# Nanobody design against an Azospirillum helix-turn-helix transcriptional regulator

The target was a helix-turn-helix transcriptional regulator from Azospirillum: MSAGTDLMRVTNILCRERARQGRTQNEVARSMGRTQTTLSRYENGSMLPDVEALFQWAAALGGRVVVEFPKEDA

Starting nanobody, numbered sequentially along the chain: QVQLVESGGGLVQAGGSLRLSCAASGSLTDDDTVGWYRQAPGKQRELVAAIVSKFLKIYADSVKGRFTISRDNAKNTVYLQMNSLKPGDTAVYYCNLETEDFGISYDYWGQGTQVTVSS

This is the structural model for those sequences.
Amino acid sequence: MSAGTDLMRVTNILCRERARQGRTQNEVARSMGRTQTTLSRYENGSMLPDVEALFQWAAALGGRVVVEFPKEDA
Amino acid sequence: QVQLVESGGGLVQAGGSLRLSCAASGSLTDDDTVGWYRQAPGKQRELVAAIVSKFLKIYADSVKGRFTISRDNAKNTVYLQMNSLKPGDTAVYYCNLETEDFGISYDYWGQGTQVTVSS
Repeated sequence: MSAGTDLMRVTNILCRERARQGRTQNEVARSMGRTQTTLSRYENGSMLPDVEALFQWAAALGGRVVVEFPKEDA
Repeated sequence: QVQLVESGGGLVQAGGSLRLSCAASGSLTDDDTVGWYRQAPGKQRELVAAIVSKFLKIYADSVKGRFTISRDNAKNTVYLQMNSLKPGDTAVYYCNLETEDFGISYDYWGQGTQVTVSS
């Protein structure tokens, strides 16, 4: 499983959440400091967000992305 | 076909805790995306927490520091530990599983379990 697949899973969740909130791409992109065109590309998969954009996108929707390390066996 | 069955909901006083469980009929792997969503009356279903990979989780800001999503692949079960519950957490909670097979994504939902937080 590649990191690109994990990233697309996150962007799919964020795209779905924007739609569920009833917010437009323009509204959300504006709160991220990005253009509507850029967010549209993130959502349709033609462009992947960098780390800053990903965190901004999650925050704009009232969420956050968390990196956690699995607990090792003793 | 994967079936998801949520359990562990109920009535609890504000400040209390509950642990929700979601039993999957098929095997869960770290490559599957699992999540918890909730829907309060008259509102749209909203994301609460998701495990995207073994290192990557998403939480709604409204549950930050209070809820923890986890999974036990050996038991084919996903959990949501809910602490410091507030009346605003009252909703039906749904388990979600997204799997991929040969490049095709499959999306499964449970029936939901009611959580009611009294003030």

All structures and binding effects described here were computed rather than measured.

## CDR1 and the CDR2 strand

Trial 1 combined D31R and K57R. In the nanobody, Asp31 made a backbone hydrogen bond to target Arg9, while Lys57 paired backbones with target Val66 and formed a salt bridge with target Glu68. The mutations were predicted to boost binding, and this design became the current lead. Both arginines kept those contacts, Arg31 reached target Met1, and nanobody Tyr59 gained a hydrogen bond to Glu68. These additions may have outweighed the lost contact between nanobody Lys54 and target Pro70.

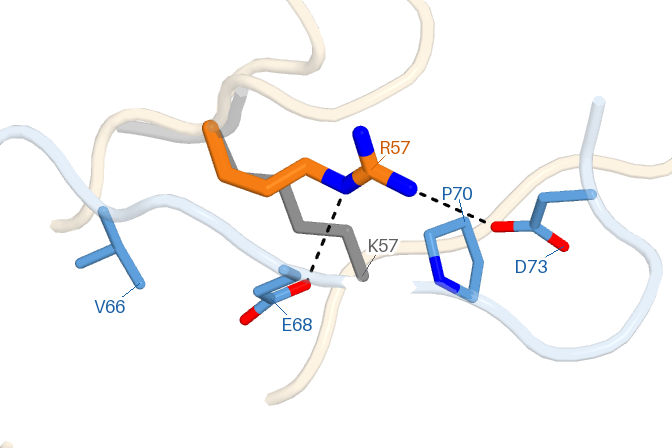
K57R, with the old side chain gray, the new one orange, and target Val66, Glu68, Pro70 and Asp73 blue. These views use one predicted model apiece and draw its polar contacts as dashes; only those that persist from model to model count as bonds in the text.

In trial 2, S53H replaced a serine hydrogen-bonded to target Asp6. It was predicted to diminish binding sharply. No reliable bound structure emerged, perhaps because the ring needed more room than the site offered.

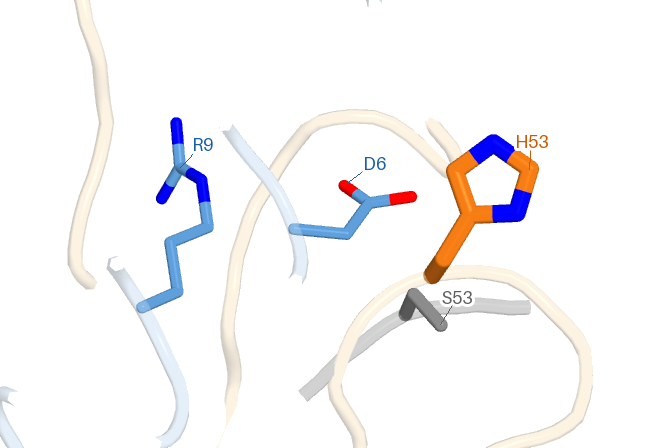
S53H beside target Asp6 and Arg9.

Trial 3, R31I, removed the arginine touching target Met1 and Arg9. Predicted binding hardly moved, and the current lead stayed. Isoleucine made no lasting contact, suggesting that those interactions contributed little.

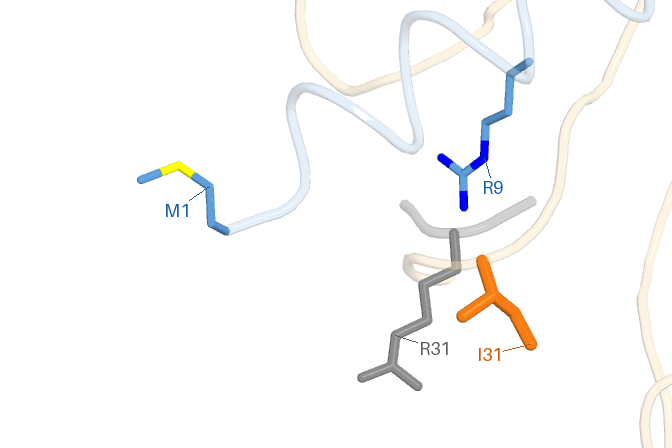
R31I near target Met1 and Arg9.

Trial 4 paired D30S with R31K, changing two residues that made backbone hydrogen bonds to target Arg9. Binding was predicted to stay level, and neither mutation was kept. Lys31 reproduced the arginine's contacts, while Ser30 only grazed target Met1, so the bond from position 30 seemed dispensable.

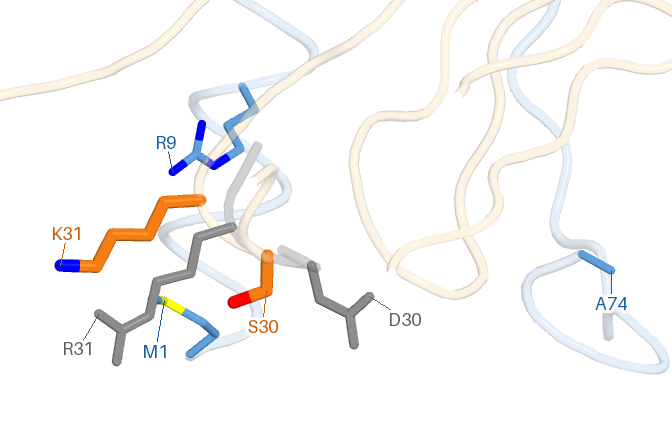
D30S and R31K with target Met1, Arg9 and Ala74.

Trial 5 reverted the residue lying against target Met1 through R31D and added D107E in CDR3, where Asp107 formed a salt bridge with target Arg16. The pair left predicted binding essentially unchanged and was dropped. The Met1 contact disappeared, and the longer Glu107 bridged to target Arg20 instead. This hinted that K57R mattered more than D31R in trial 1, although neither was isolated.

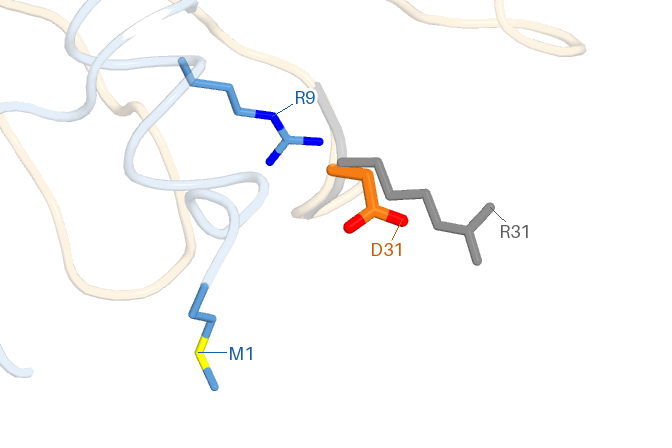
R31D near target Met1 and Arg9.

Trial 6 tested R57Q at the arginine contacting target Val66 and Glu68. Glutamine was predicted to diminish binding, and the complex could not be modelled with confidence. A shorter, neutral side chain may have sacrificed both charge attraction and packing against Glu68.

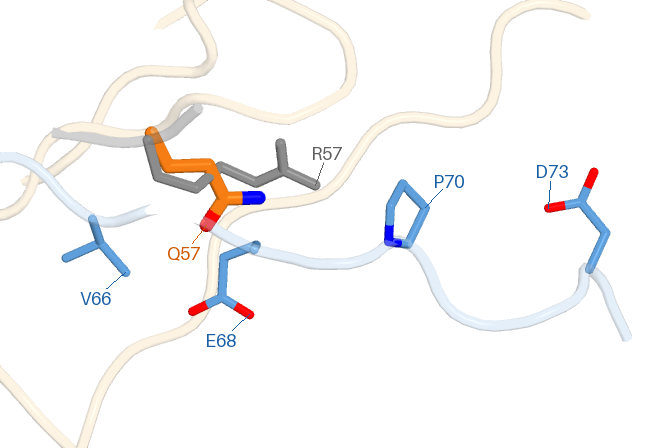
R57Q with target Val66, Glu68, Pro70 and Asp73.

Trial 7 brought together D30I and Y59W. Asp30 bonded to target Arg9, while Tyr59 paired backbones with target Arg64, rested on target Val66 and Glu68, and hydrogen-bonded to the latter. The predicted effect was negligible, leaving the current lead in place. Ile30 lost steady contact, but Trp59 preserved the tyrosine's interactions, probably because it also combines an aromatic face with a hydrogen-bond donor.

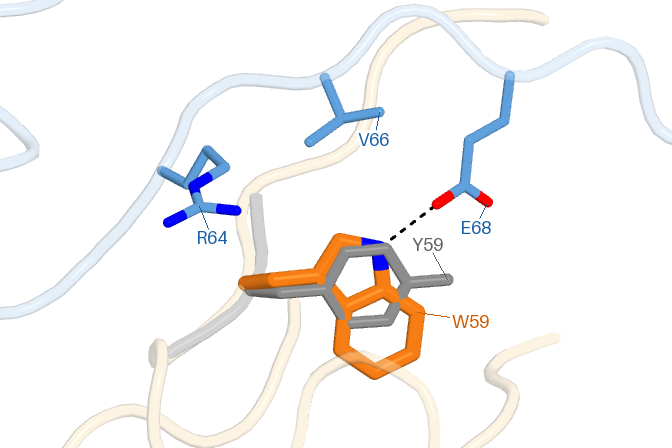
Y59W against target Arg64, Val66 and Glu68.

Trial 8 introduced D32G, S53E and F55M. Asp32 brushed target Arg9, Ser53 bonded to target Asp6, and Phe55 paired backbones with target Glu68 while lying against target Phe69 and Pro70. Together they were predicted to diminish binding greatly, with no dependable model of the complex. Glutamate could have crowded and repelled Asp6, though losing the aromatic ring or loosening CDR1 might also have contributed.

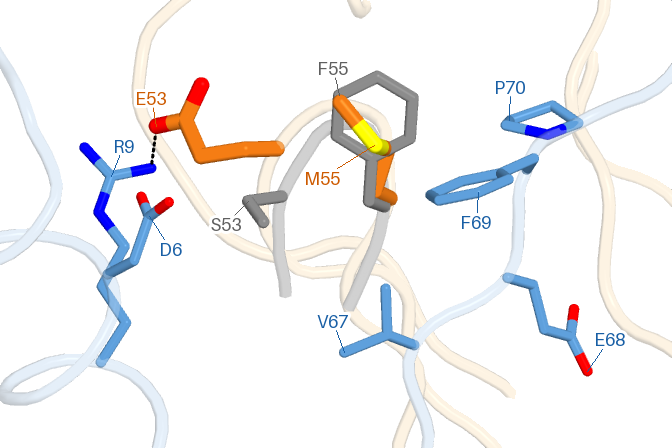
F55M and S53E with target Asp6, Arg9 and Val67 through Pro70.

## CDR2 and CDR3 along the target's helix and strand

Trial 9 combined L56I, E98I and S105P. Leu56 packed against target Val10 and Val65, Glu98 formed a salt bridge with target Arg16, and Ser105 had no persistent target contact. The trio was predicted to boost binding and entered the current lead. Ile56 lightly touched target Val10 and Val65 through Val67, Ile98 lay against Arg16, and Pro105 remained off the interface. These contacts did not readily explain the gain, although β-branched residues and proline might have steadied the nanobody's backbone.

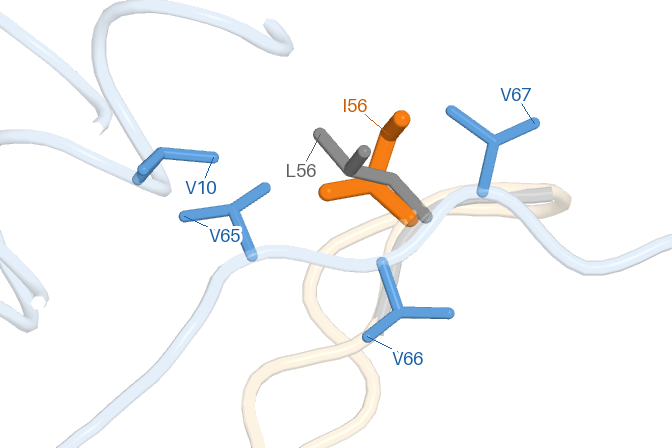
L56I among target Val10, Val65, Val66 and Val67.

In trial 10, R57Y replaced the arginine salt-bridged to target Glu68. Binding was predicted to hold steady, and the current lead retained arginine. Tyrosine lost the salt bridge but kept the backbone bond to target Val66 and the packing on Glu68. Given the glutamine result, this suggested that a large packing surface could make positive charge unnecessary.

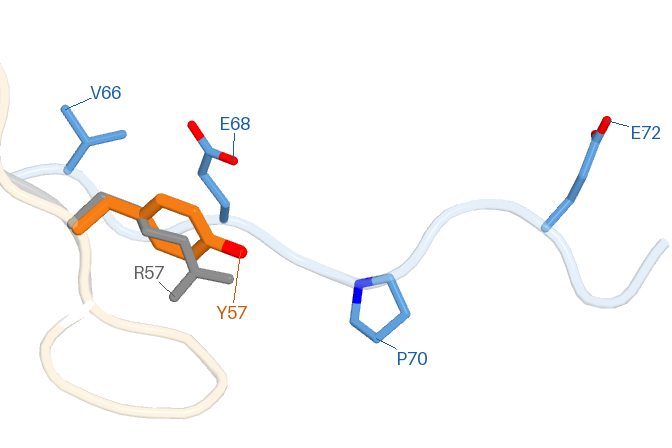
R57Y with target Val66, Glu68, Pro70 and Glu72.

Trial 11, S53G, removed a side chain that touched and hydrogen-bonded to target Asp6. This single mutation was predicted to boost binding substantially and was carried forward. Gly53 only skimmed Asp6, but nanobody Val52 now packed against that residue, and nanobody Arg57 against target Val66. Glycine's small size or backbone freedom probably let CDR2 settle closer, which seemed worth more than the hydrogen bond.

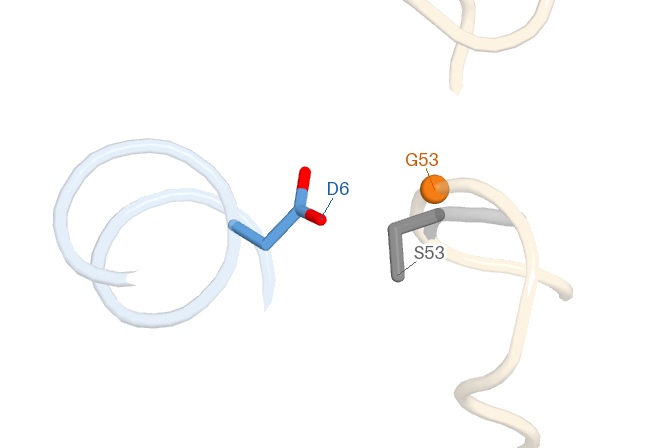
S53G beside target Asp6.

Trial 12 applied G53Y and D107I to the glycine beside target Asp6 and the aspartate paired with target Arg16. Predicted binding diminished steeply, and no trustworthy bound arrangement was found. Crowding by tyrosine would fit the histidine result, but removing the acidic partner of Arg16 could also have hurt.

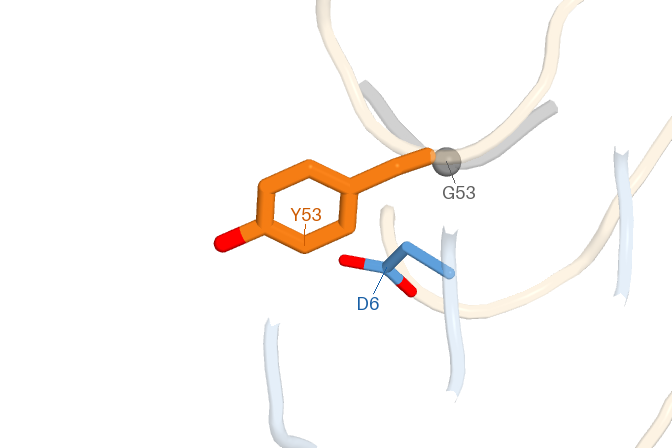
G53Y beside target Asp6.

Trial 13 coupled R31K, at the contact with target Met1 and Arg9, to G53A, next to target Asp6. The pair was predicted to diminish binding severely. Lys31 kept only a glancing contact with Arg9, while Ala53 pressed against Asp6. Since lysine had been tolerated in trial 4, alanine was the likelier cause: even a methyl group may have disturbed the fit.

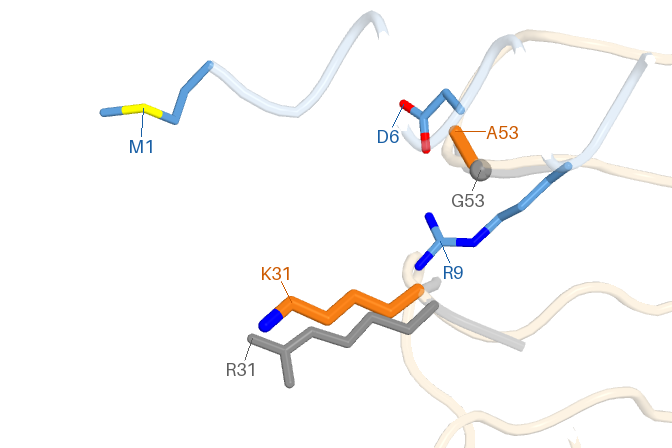
R31K and G53A with target Met1, Asp6 and Arg9.

## The contact loops and their surroundings

Trial 14 made V34G in CDR1 and F102G in CDR3, where neither residue consistently touched the target. The mutations were predicted to boost binding, and both joined the current lead. Neither glycine made steady contact either, so the interface offered no direct explanation, though the loops' shape or flexibility may have changed.

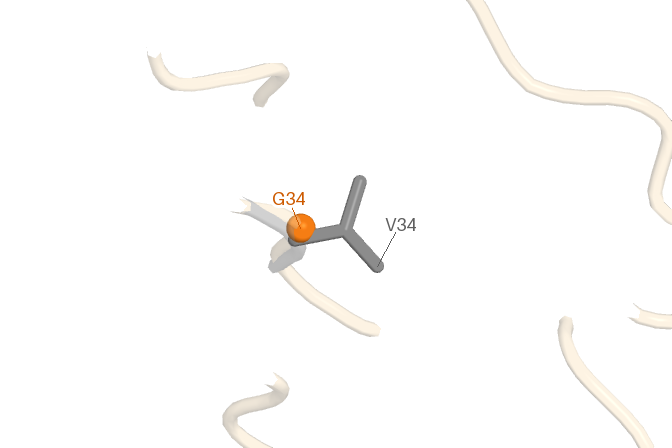
V34G, with no target residue close enough to be drawn.

Trial 15 combined I56V, Y59T and E100G. Ile56 rested on target Val10, Tyr59 engaged target Arg64, Val66 and Glu68, and Glu100 formed a salt bridge with target Arg9. These changes were predicted to diminish binding by a wide margin. Val56 and Gly100 made only faint contacts, and Thr59 kept just the backbone bond to Arg64. Lost packing and polar interactions plausibly explained the decline, though no single mutation could be blamed.

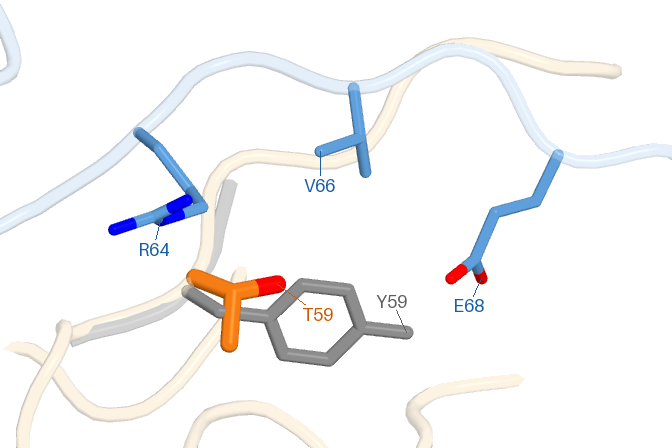
Y59T against target Arg64, Val66 and Glu68.

In trial 16, R31D and G53S replaced the arginine touching target Met1 and Arg9 and the glycine near target Asp6. The reversions were predicted to diminish binding. Asp31 gained a salt bridge with Arg9, but Ser53 only brushed Asp6, and nanobody Thr33 lost its packing on target Ile13. Given the tolerance at position 31, losing glycine was the more probable cause.

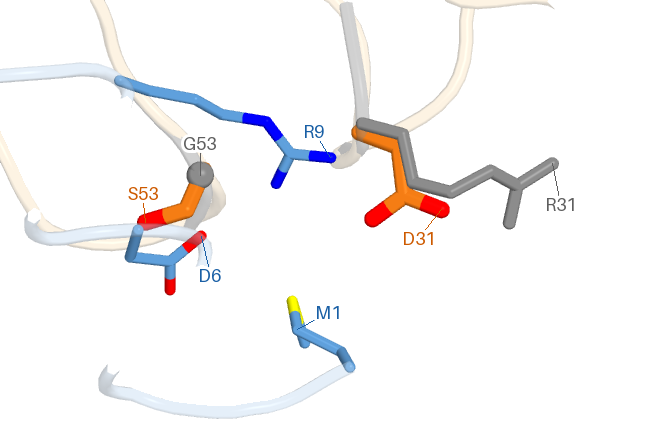
R31D and G53S with target Met1, Asp6 and Arg9.

Trial 17 paired V52Q with R57V. Val52 nestled among target Asp6, Arg9 and Val10, while Arg57 lay across target Val66 and Glu68. The combination was predicted to diminish binding heavily and yielded no reliable complex. Glutamine may have been too long and polar for the snug helix contact, and valine too short to engage Glu68.

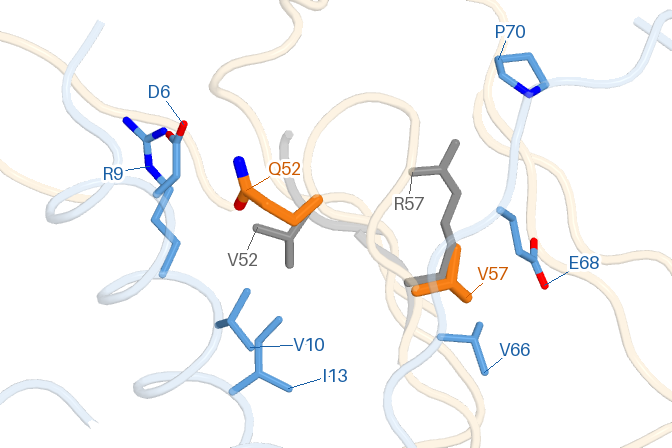
V52Q and R57V with target Asp6, Arg9, Val10, Ile13, Val66, Glu68 and Pro70.

## The whole interface

The best design came from trial 14 and carried D31R, V34G, S53G, L56I, K57R, E98I, F102G and S105P. Together these were predicted to boost binding greatly over the start, with a confidently modelled interface.

Final sequence: QVQLVESGGGLVQAGGSLRLSCAASGSLTDRDTGGWYRQAPGKQRELVAAIVGKFIRIYADSVKGRFTISRDNAKNTVYLQMNSLKPGDTAVYYCNLITEDGGIPYDYWGQGTQVTVSS

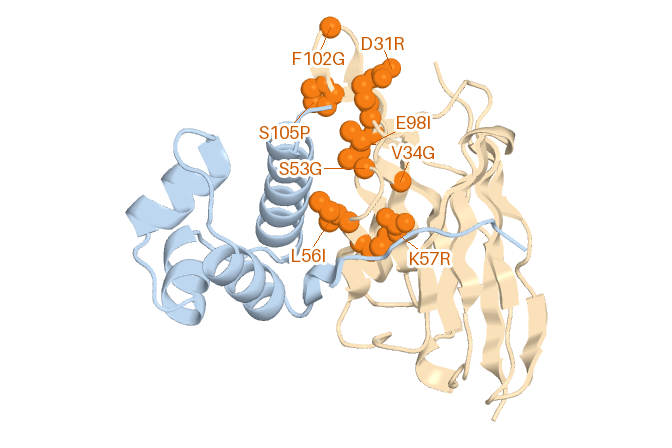
The final complex, with the target pale blue, the nanobody pale orange and the mutated side chains as orange spheres.

The predictions favored a nanobody that paired its backbone along the target's strand through Phe55, Arg57, Tyr59 and Asp61. Large side chains suited this edge: arginine or tyrosine at 57, and tyrosine or tryptophan at 59. Against the target's helix, the favored design placed β-branched Thr33, Val52, Ile56 and Ile58 over target Val10 and Ile13, with acidic residues at 100 and 107 meeting target Arg9 and Arg16. Nanobody positions 30 and 31 appeared permissive, while the mutations at 34, 56, 98, 102 and 105 were favored only in groups.

The clearest predicted preference was glycine at nanobody position 53, opposite target Asp6. The predictions argued against any of the side chains tried there, especially bulky ones, and against glutamine at 57. With less certainty, because the mutations came together, they also disfavored glutamine at 52, short side chains at 57 and 59, and loss of the acids at 100 and 107.